# Fitting a helical minibinder to the loops of a DUF1499 protein

How do you grip a surface that is both greasy and polar? Our target, a bacterial DUF1499 domain-containing protein, offers loops where hydrophobic side chains sit beside backbone groups. The side chains invite burial, but any backbone we shield from water needs new hydrogen-bond partners.

Here is the target: MSPPIRTRNASIRSSATIACAIALAACAGPVPTDLGVRDSRLAPCPASPNCVASDADDTEHAIAPLVFDGNADDAWRAAREATAALPRTQIVDEAPGYLRAESRSALFGFVDDLELQLRTDEGTIAVRSASRVGYSDLGVNRGRVEALRSLFGHGLE

And here is our starting minibinder, 67 residues long: SEEEKRIKAQKLMKILDFLSDKYGIKEIDPYEDEFLRLLDEGKFDELIPKAEDLLSKVKEKVREQEQ

The predicted pose of the binder on its target:
């Protein structure tokens, strides 16, 4: 039996009760308030370099989306499976064409948020991977998205 | 500034975390609770030198594994 992840209690809601943000670990930080889809897009990256996003157009933050040719439902399933296969990564929020996962570092539990948004009309899945705390990420967010891309591609074969 | 110190402390902890995971270095594990506490309490002047000292020892272990 695994110890409960902080977000486990937060992900089980059928009412407007807000109980999940009170118990914070020092390295996890609070759940950012700008996550999710806004105006049909994922949030922009902040100025800090610890974020990559396929919606970004500057070289520091930009990264390619996942690309698919064919059935969007199959692509979404493959992306969801690829996300669940990433190291120390748990899907914590889902809606039609959207998911968010939390990836935790191995020792101190630093949390990065990974978001995917299906863009059926473009044949892509938009991605954003961002650290909650700190300024630098040692390239971890970019590396995560590239690992995701590889797993996604294999899942479509 | 205090924010610059926080950023440096977090960076050192992220490096230690990455190296521990990548090279299987367990010498960092006993420091987990202390470093988390010092970060949470904002005691960066204590945390940074300890993390730098540990990082030096960890880098030596990494070099030994790569030999």
């Amino acid at each position: 039996m695994s110890p409960p992840i902080r977000t486990r209690n937060a992900s089980i809601r059928s009412s407007a009760t807000i109980a999940c943000a009170i118990a914070l670990a020092a390295c996890a930080g609070p759940v950012p308030t700008d996550l999710g889809v806004r105006d049909s897009r994922l949030a922009p990256c902040p100025a800090s370099p610890n974020c990559v996003a396929s919606d970004a157009d500057d070289t520091e933050h930009a990264i390619a989306p996942l690309v698919f040719d064919g059935n969007a439902d199959d692509a979404w399933r493959a992306a969801r499976e690829a996300t669940a296969a990433l190291p120390r990564t748990q899907i914590v929020d889902e809606a039609p064409g959207y998911l968010r996962a939390e990836s935790r570092s191995a020792l101190f539990g630093f949390v990065d948020d990974l978001e995917l948004q299906l863009r059926t009309d473009e044949g892509t899945i938009a991605v954003r991977s961002a650290s909650r705390v700190g300024y630098s990420d040692l390239g971890v967010n970019r590396g995560r998205v590239e690992a995701l891309r590889s797993l996604f591609g294999h899942g479509l074969e | 500034s205090e924010e610059e110190k926080r950023i440096k402390a977090q960076k050192l902890m992220k490096i230690l975390d990455f190296l521990s995971d990548k090279y299987g270095i367990k010498e960092i594990d006993p420091y987990e609770d202390e470093f988390l506490r010092l970060l949470d309490e904002g005691k960066f002047d204590e945390l940074i030198p300890k993390a730098e000292d540990l990082l030096s020892k960890v880098k030596e272990k990494v070099r030994e594994q790569e030999q």

The binder's first helix meets two target loops, around Phe108 and Tyr135, while its second helix lies mainly against the target's Leu107 and Phe108. We compare each mutant with the reference, meaning the best design so far. Every structure and every change in binding here is a computed prediction, not an experimental observation.

## 1. L36W/D40L

Should L36W/D40L be adopted, the target is predicted to be held far more weakly. On the binder's second helix, Trp36 meets the target's Cys27 and Phe108 just as leucine does. Binder Asp40 only grazes target Ala26, and its replacement finds no lasting partner. The bulky indole may fit poorly, but the contacts hardly explain so large a loss.

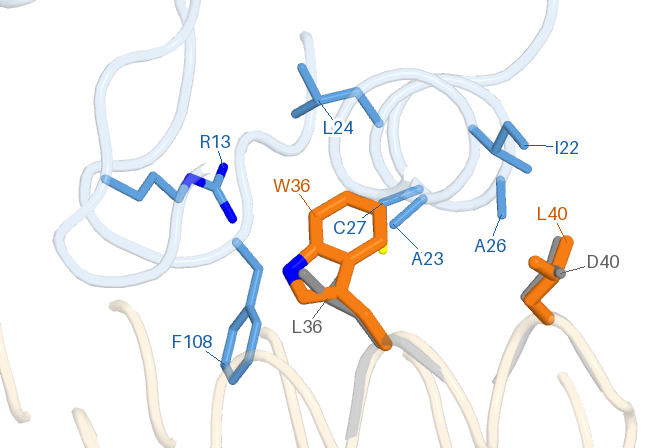
L36W/D40L near target Ala26, Cys27 and Phe108, with the old binder laid onto the new pose, old side chains gray, new ones orange and target residues blue. Dashes in these pictures mark polar contacts in a single prediction; only those that persist from model to model count as bonds in the text.

## 2. M13I/E32D

The predicted consequence of M13I/E32D is greatly weakened binding. In the binder's first helix, Ile13 keeps methionine's partners, target Phe108 and Phe110. In the second, Glu32 rests against target Leu107 and Phe108, which the shorter aspartate scarcely reaches. Lost reach, awkward branching at position 13, or both could be responsible.

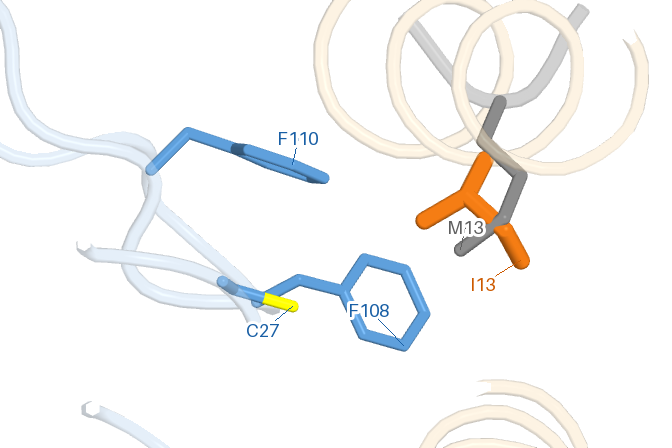
M13I beside target Cys27, Phe108 and Phe110.

## 3. M13I/F35N

M13I/F35N, within the binding region, strongly disfavors binding in the model. In the reference, Met13 and the second helix's Phe35 both lean on target Phe108. The mutant cannot be placed reliably, so we can only suspect that a branched isoleucine and a polar asparagine together make a poor cover for that ring.

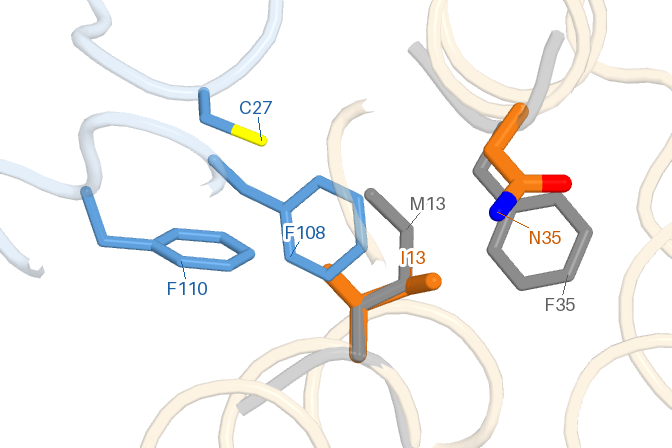
M13I/F35N laid onto the reference pose, near target Phe108 and Phe110.

## 4. K14H/I28V

We set K14H/I28V against the reference, and its computed binding is about the same. Binder His14 gives up lysine's hydrogen bonds to the backbone of target Val133 and Ser136, but lies against Phe110 and Val133. Binder Val28, in the second helix, still reaches target Leu107. Packing may offset the lost bonds, and we keep our reference.

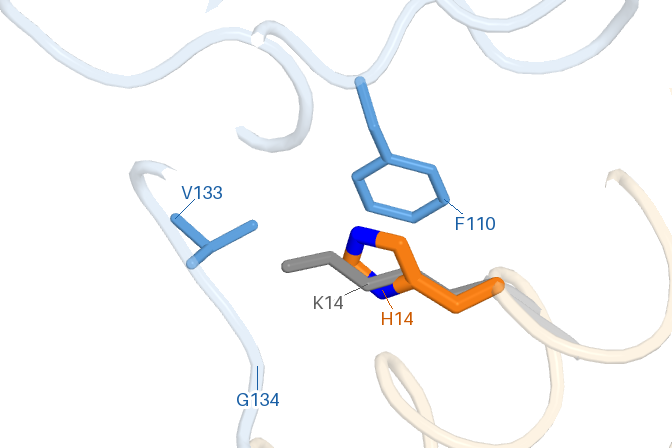
K14H near target Phe110, Val133 and Gly134, with the old binder laid onto the new pose.

## 5. D17T/E32W

If D17T/E32W is introduced, we expect binding to weaken sharply. Consider what Asp17 does from the binder's first helix: it hydrogen-bonds to target Ser105 and to the backbone of Ala106, Leu107 and Phe108. Threonine probably cannot reproduce that carboxylate network. However, tryptophan also adds bulk where Glu32 meets the same loop, and no dependable structure emerges to separate the two.

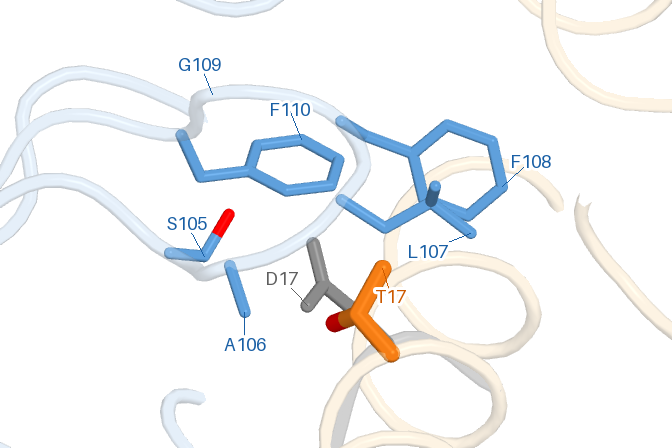
D17T laid onto the reference pose, beside target Ser105 through Phe110.

## 6. Q10Y/D17E

Should Q10Y/D17E be adopted, the modelled grip on the target loosens. In the first helix, Tyr10 touches target Phe110 and Val133 but lacks glutamine's hydrogen bond to the Gly134 backbone. Glu17 preserves aspartate's network. Elsewhere, binder Ile15 leaves target Leu138, and binder Asp21 loses both its salt bridge to target Arg88 and its contact with Ala106. Perhaps the helix has shifted.

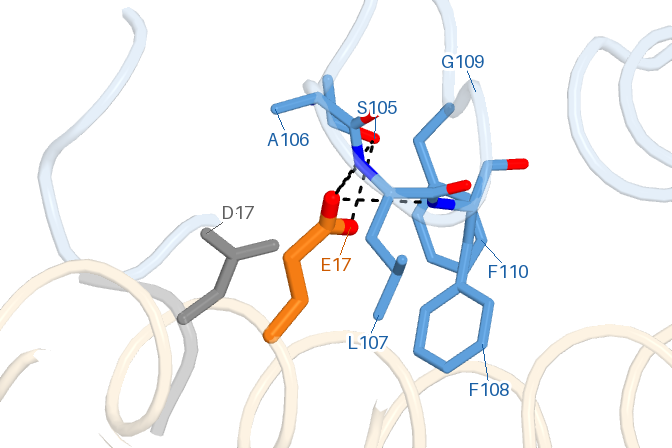
D17E beside target Ser105 through Phe110.

## 7. Q10K/D17H

For Q10K/D17H, the computed consequence is much weaker binding. Both original residues hydrogen-bond to target backbone, Gln10 at Gly134 and Asp17 along Ala106 to Phe108. We get no trustworthy arrangement for the mutant, although a mostly neutral imidazole seems a poor substitute for a carboxylate that accepts several bonds at once.

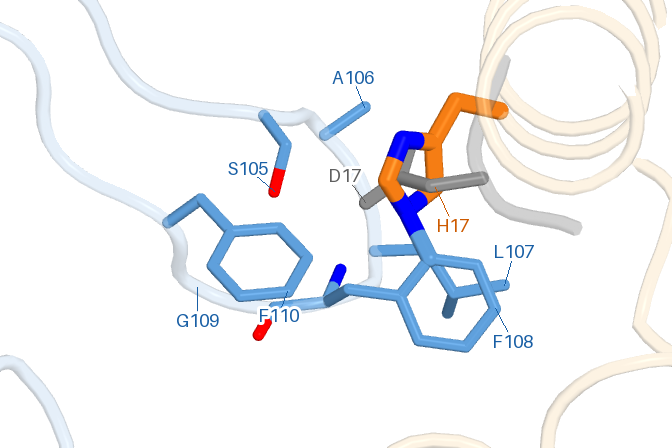
D17H with target Ser105, Ala106, Leu107 and Phe108.

## 8. D17E/E66K

D17E/E66K is predicted to disfavor binding. Binder position 66, in the third helix, has no persistent target contact with either side chain, which points us toward Glu17. Again the hydrogen bonds survive, and again binder Asp21 loses target Arg88 and Ala106. Binder Glu32 also slips off target Phe108. Both glutamate mutants suggest that one extra methylene is accommodated at the neighbors' expense.

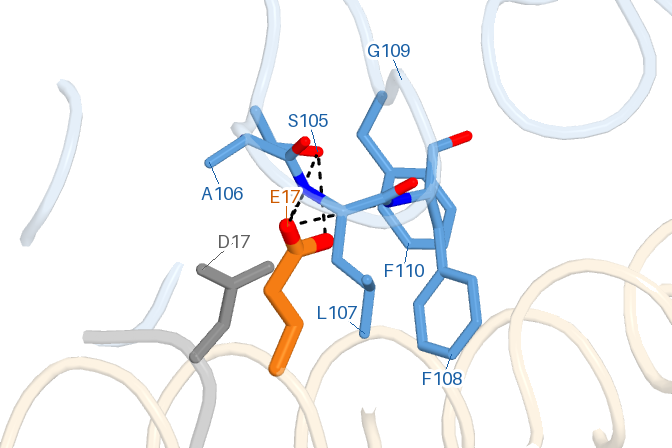
D17E with target Ser105, Ala106, Leu107 and Phe108.

## 9. D17L/D29F/L36Y

Set against the reference, D17L/D29F/L36Y proves far inferior in predicted binding. Leucine's side chain cannot make Asp17's hydrogen bonds. Meanwhile, aromatic rings replace binder Asp29, which only brushes target Leu107, and Leu36, which meets target Cys27 and Phe108. With no convincing complex to inspect, we cannot divide the blame.

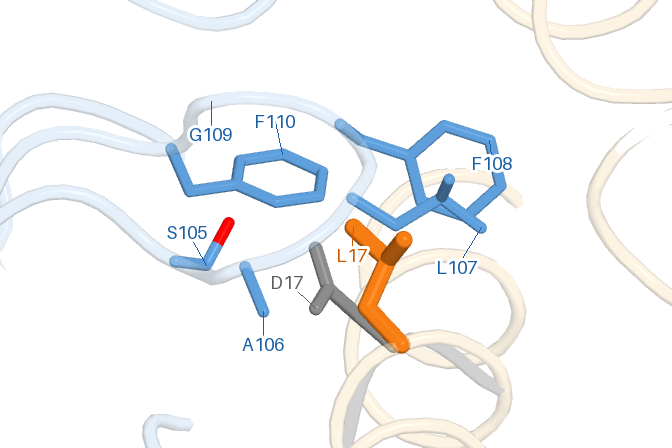
D17L laid onto the reference pose, beside target Ser105 through Phe110.

## 10. Q10W/D21W/I28M

If we introduce Q10W/D21W/I28M, predicted binding falls steeply. The tryptophans remove two polar links, from binder Gln10 to target Gly134 and from binder Asp21 to target Arg88, while methionine replaces an isoleucine resting on target Leu107. Trading those links for bulk is a plausible cause, though the mutant's position remains uncertain.

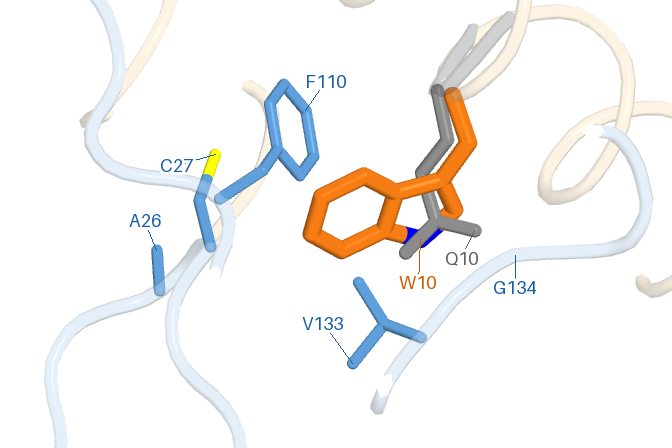
Q10W laid onto the reference pose, near target Phe110, Val133 and Gly134.

## 11. D17H/F35W/L36I

Should we adopt D17H/F35W/L36I, the target is expected to be held much more weakly. The binder loses its Asp17 carboxylate, and two side chains covering target Phe108 change shape. The model settles on no reliable complex, as with the earlier His17 mutant, but any of these replacements could contribute.

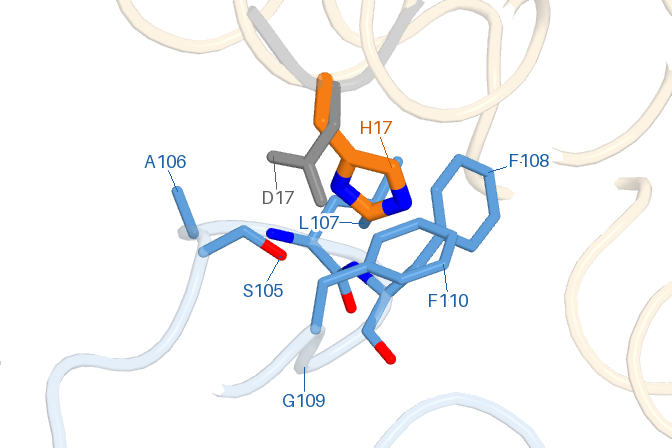
D17H laid onto the reference pose, beside target Ser105 through Phe110.

## 12. D17W/I28Y

The modelled consequence of D17W/I28Y is severely weakened binding. In the reference, Asp17 bonds to the backbone of target Leu107 and Ile28 nestles against that same residue. Two large rings might crowd this loop while sacrificing its hydrogen bonds, although we have no credible pose to confirm it.

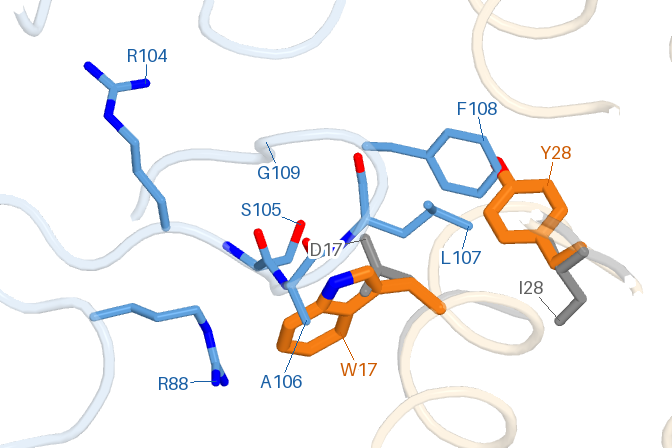
D17W/I28Y laid onto the reference pose, near target Arg88, Ser105 and Leu107.

## 13. I15E/F35I

I15E/F35I, within the binding region, favors binding in the model. The first helix's Glu15 retains contact with target Leu138, and Ile35 stays on target Phe108, while binder Leu36 loses target Cys27. These contacts do not explain the gain. Glutamate may suit a partly wet edge, or isoleucine may fit the ring better. We carry both forward in our new reference.

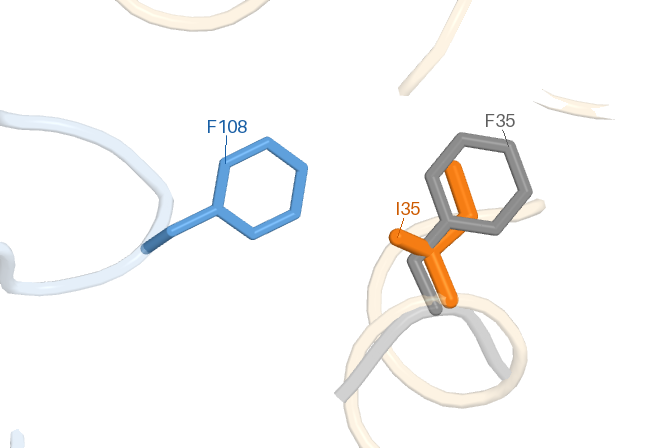
F35I beside target Phe108, with the old binder laid onto the new pose.

## 14. I28V/E32R

We set I28V/E32R against that reference, and its computed binding is superior. Binder Ile28 touches both Leu107 and Phe108 of the target in this background, and valine keeps only Leu107. Arg32 preserves glutamate's packing against both and adds a hydrogen bond to the Leu107 backbone. A long chain ending in a donor plausibly suits this spot, though neither replacement is tested alone. Both join the reference.

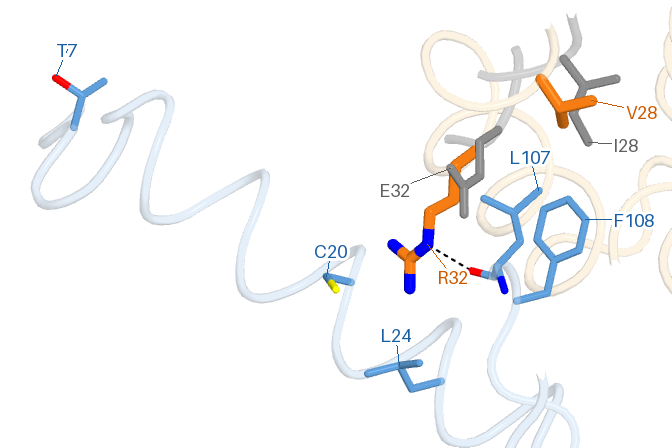
I28V/E32R near target Leu107 and Phe108.

## 15. M13Y/F18M

If M13Y/F18M is introduced, binding is predicted to weaken greatly. Binder Tyr13 still meets target Phe108 and Phe110. Further along the helix, Met18 keeps target Leu138 but exchanges Val140 for Asp137, and binder Leu19 and Lys22 also reach Leu138. However, binder Asp17 loses its bond to target Ala106, and Arg32 leaves target Phe108. The binder may be tilting toward one loop at the other's expense, and our reference stands.

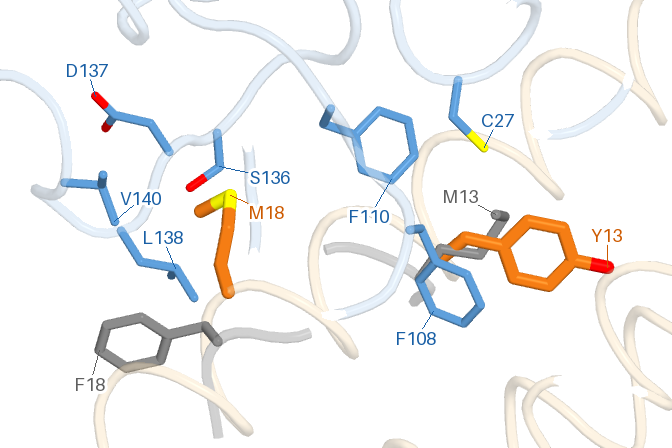
M13Y/F18M among target Phe108, Phe110, Asp137, Leu138 and Val140.

## 16. K11D/L16I/D40R

Should K11D/L16I/D40R be adopted, the target is predicted to be held more tightly. In the first helix, Lys11 only skims target Ser136, whereas Asp11 lies against Gly134 and Tyr135 and hydrogen-bonds to the Tyr135 and Ser136 backbone. Binder Ile7 also gains contact with Gly134 and Tyr135. Ile16 settles onto target Phe108, which leucine hardly reaches, while Arg40 trades aspartate's packing against target Ile22 for glancing contacts. The new backbone bonds are an attractive explanation, but the three replacements come together, and we keep them all.

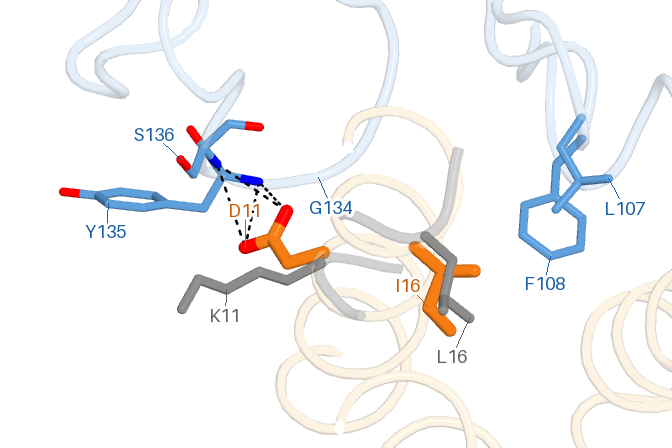
K11D/L16I near target Phe108, Gly134, Tyr135 and Ser136.

## What this target asks of a binder

Our best design is mutant 16, which carries K11D/I15E/L16I/I28V/E32R/F35I/D40R. Its predicted binding is far better than the start's, and its interface is modelled with confidence.

Here is its sequence: SEEEKRIKAQDLMKEIDFLSDKYGIKEVDPYRDEILRLLREGKFDELIPKAEDLLSKVKEKVREQEQ

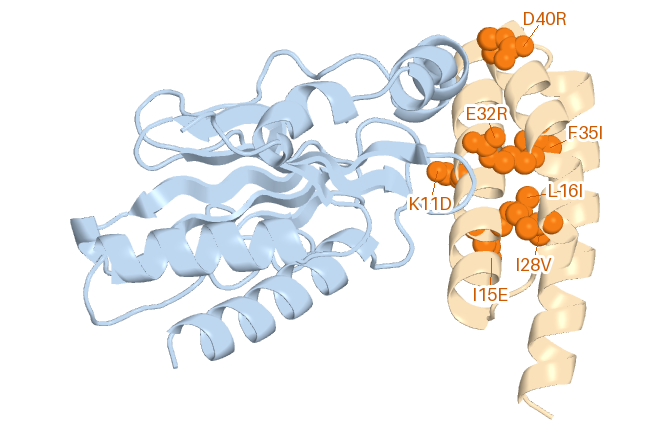
The whole final complex, with the target pale blue, the binder pale orange and side chains that differ from the start as orange spheres.

So what should we take away? The predictions favor polar side chains that engage the target's loop backbones. Binder Asp17 and Arg32 address the loop around Leu107, while binder Gln10, Asp11 and Lys14 address the stretch from Val133 to Ser136, with histidine apparently tolerated at position 14. Binder Asp21 adds a salt bridge to target Arg88.

Around those bonds, the predictions favor moderately sized hydrophobic groups. Binder Met13, Ile16, Ile35 and Leu36 surround target Phe108, and Val28 covers target Leu107. The larger Phe18 rests on target Leu138 and Val140.

They disfavor every mutant that replaces Asp17, even with glutamate, every one that replaces Met13, and every one that introduces tryptophan or tyrosine. Since those replacements always come in company, treat them as warnings rather than isolated effects. In these models, the target prefers a binder that satisfies its backbone at the proper reach and covers its hydrophobic side chains without crowding them.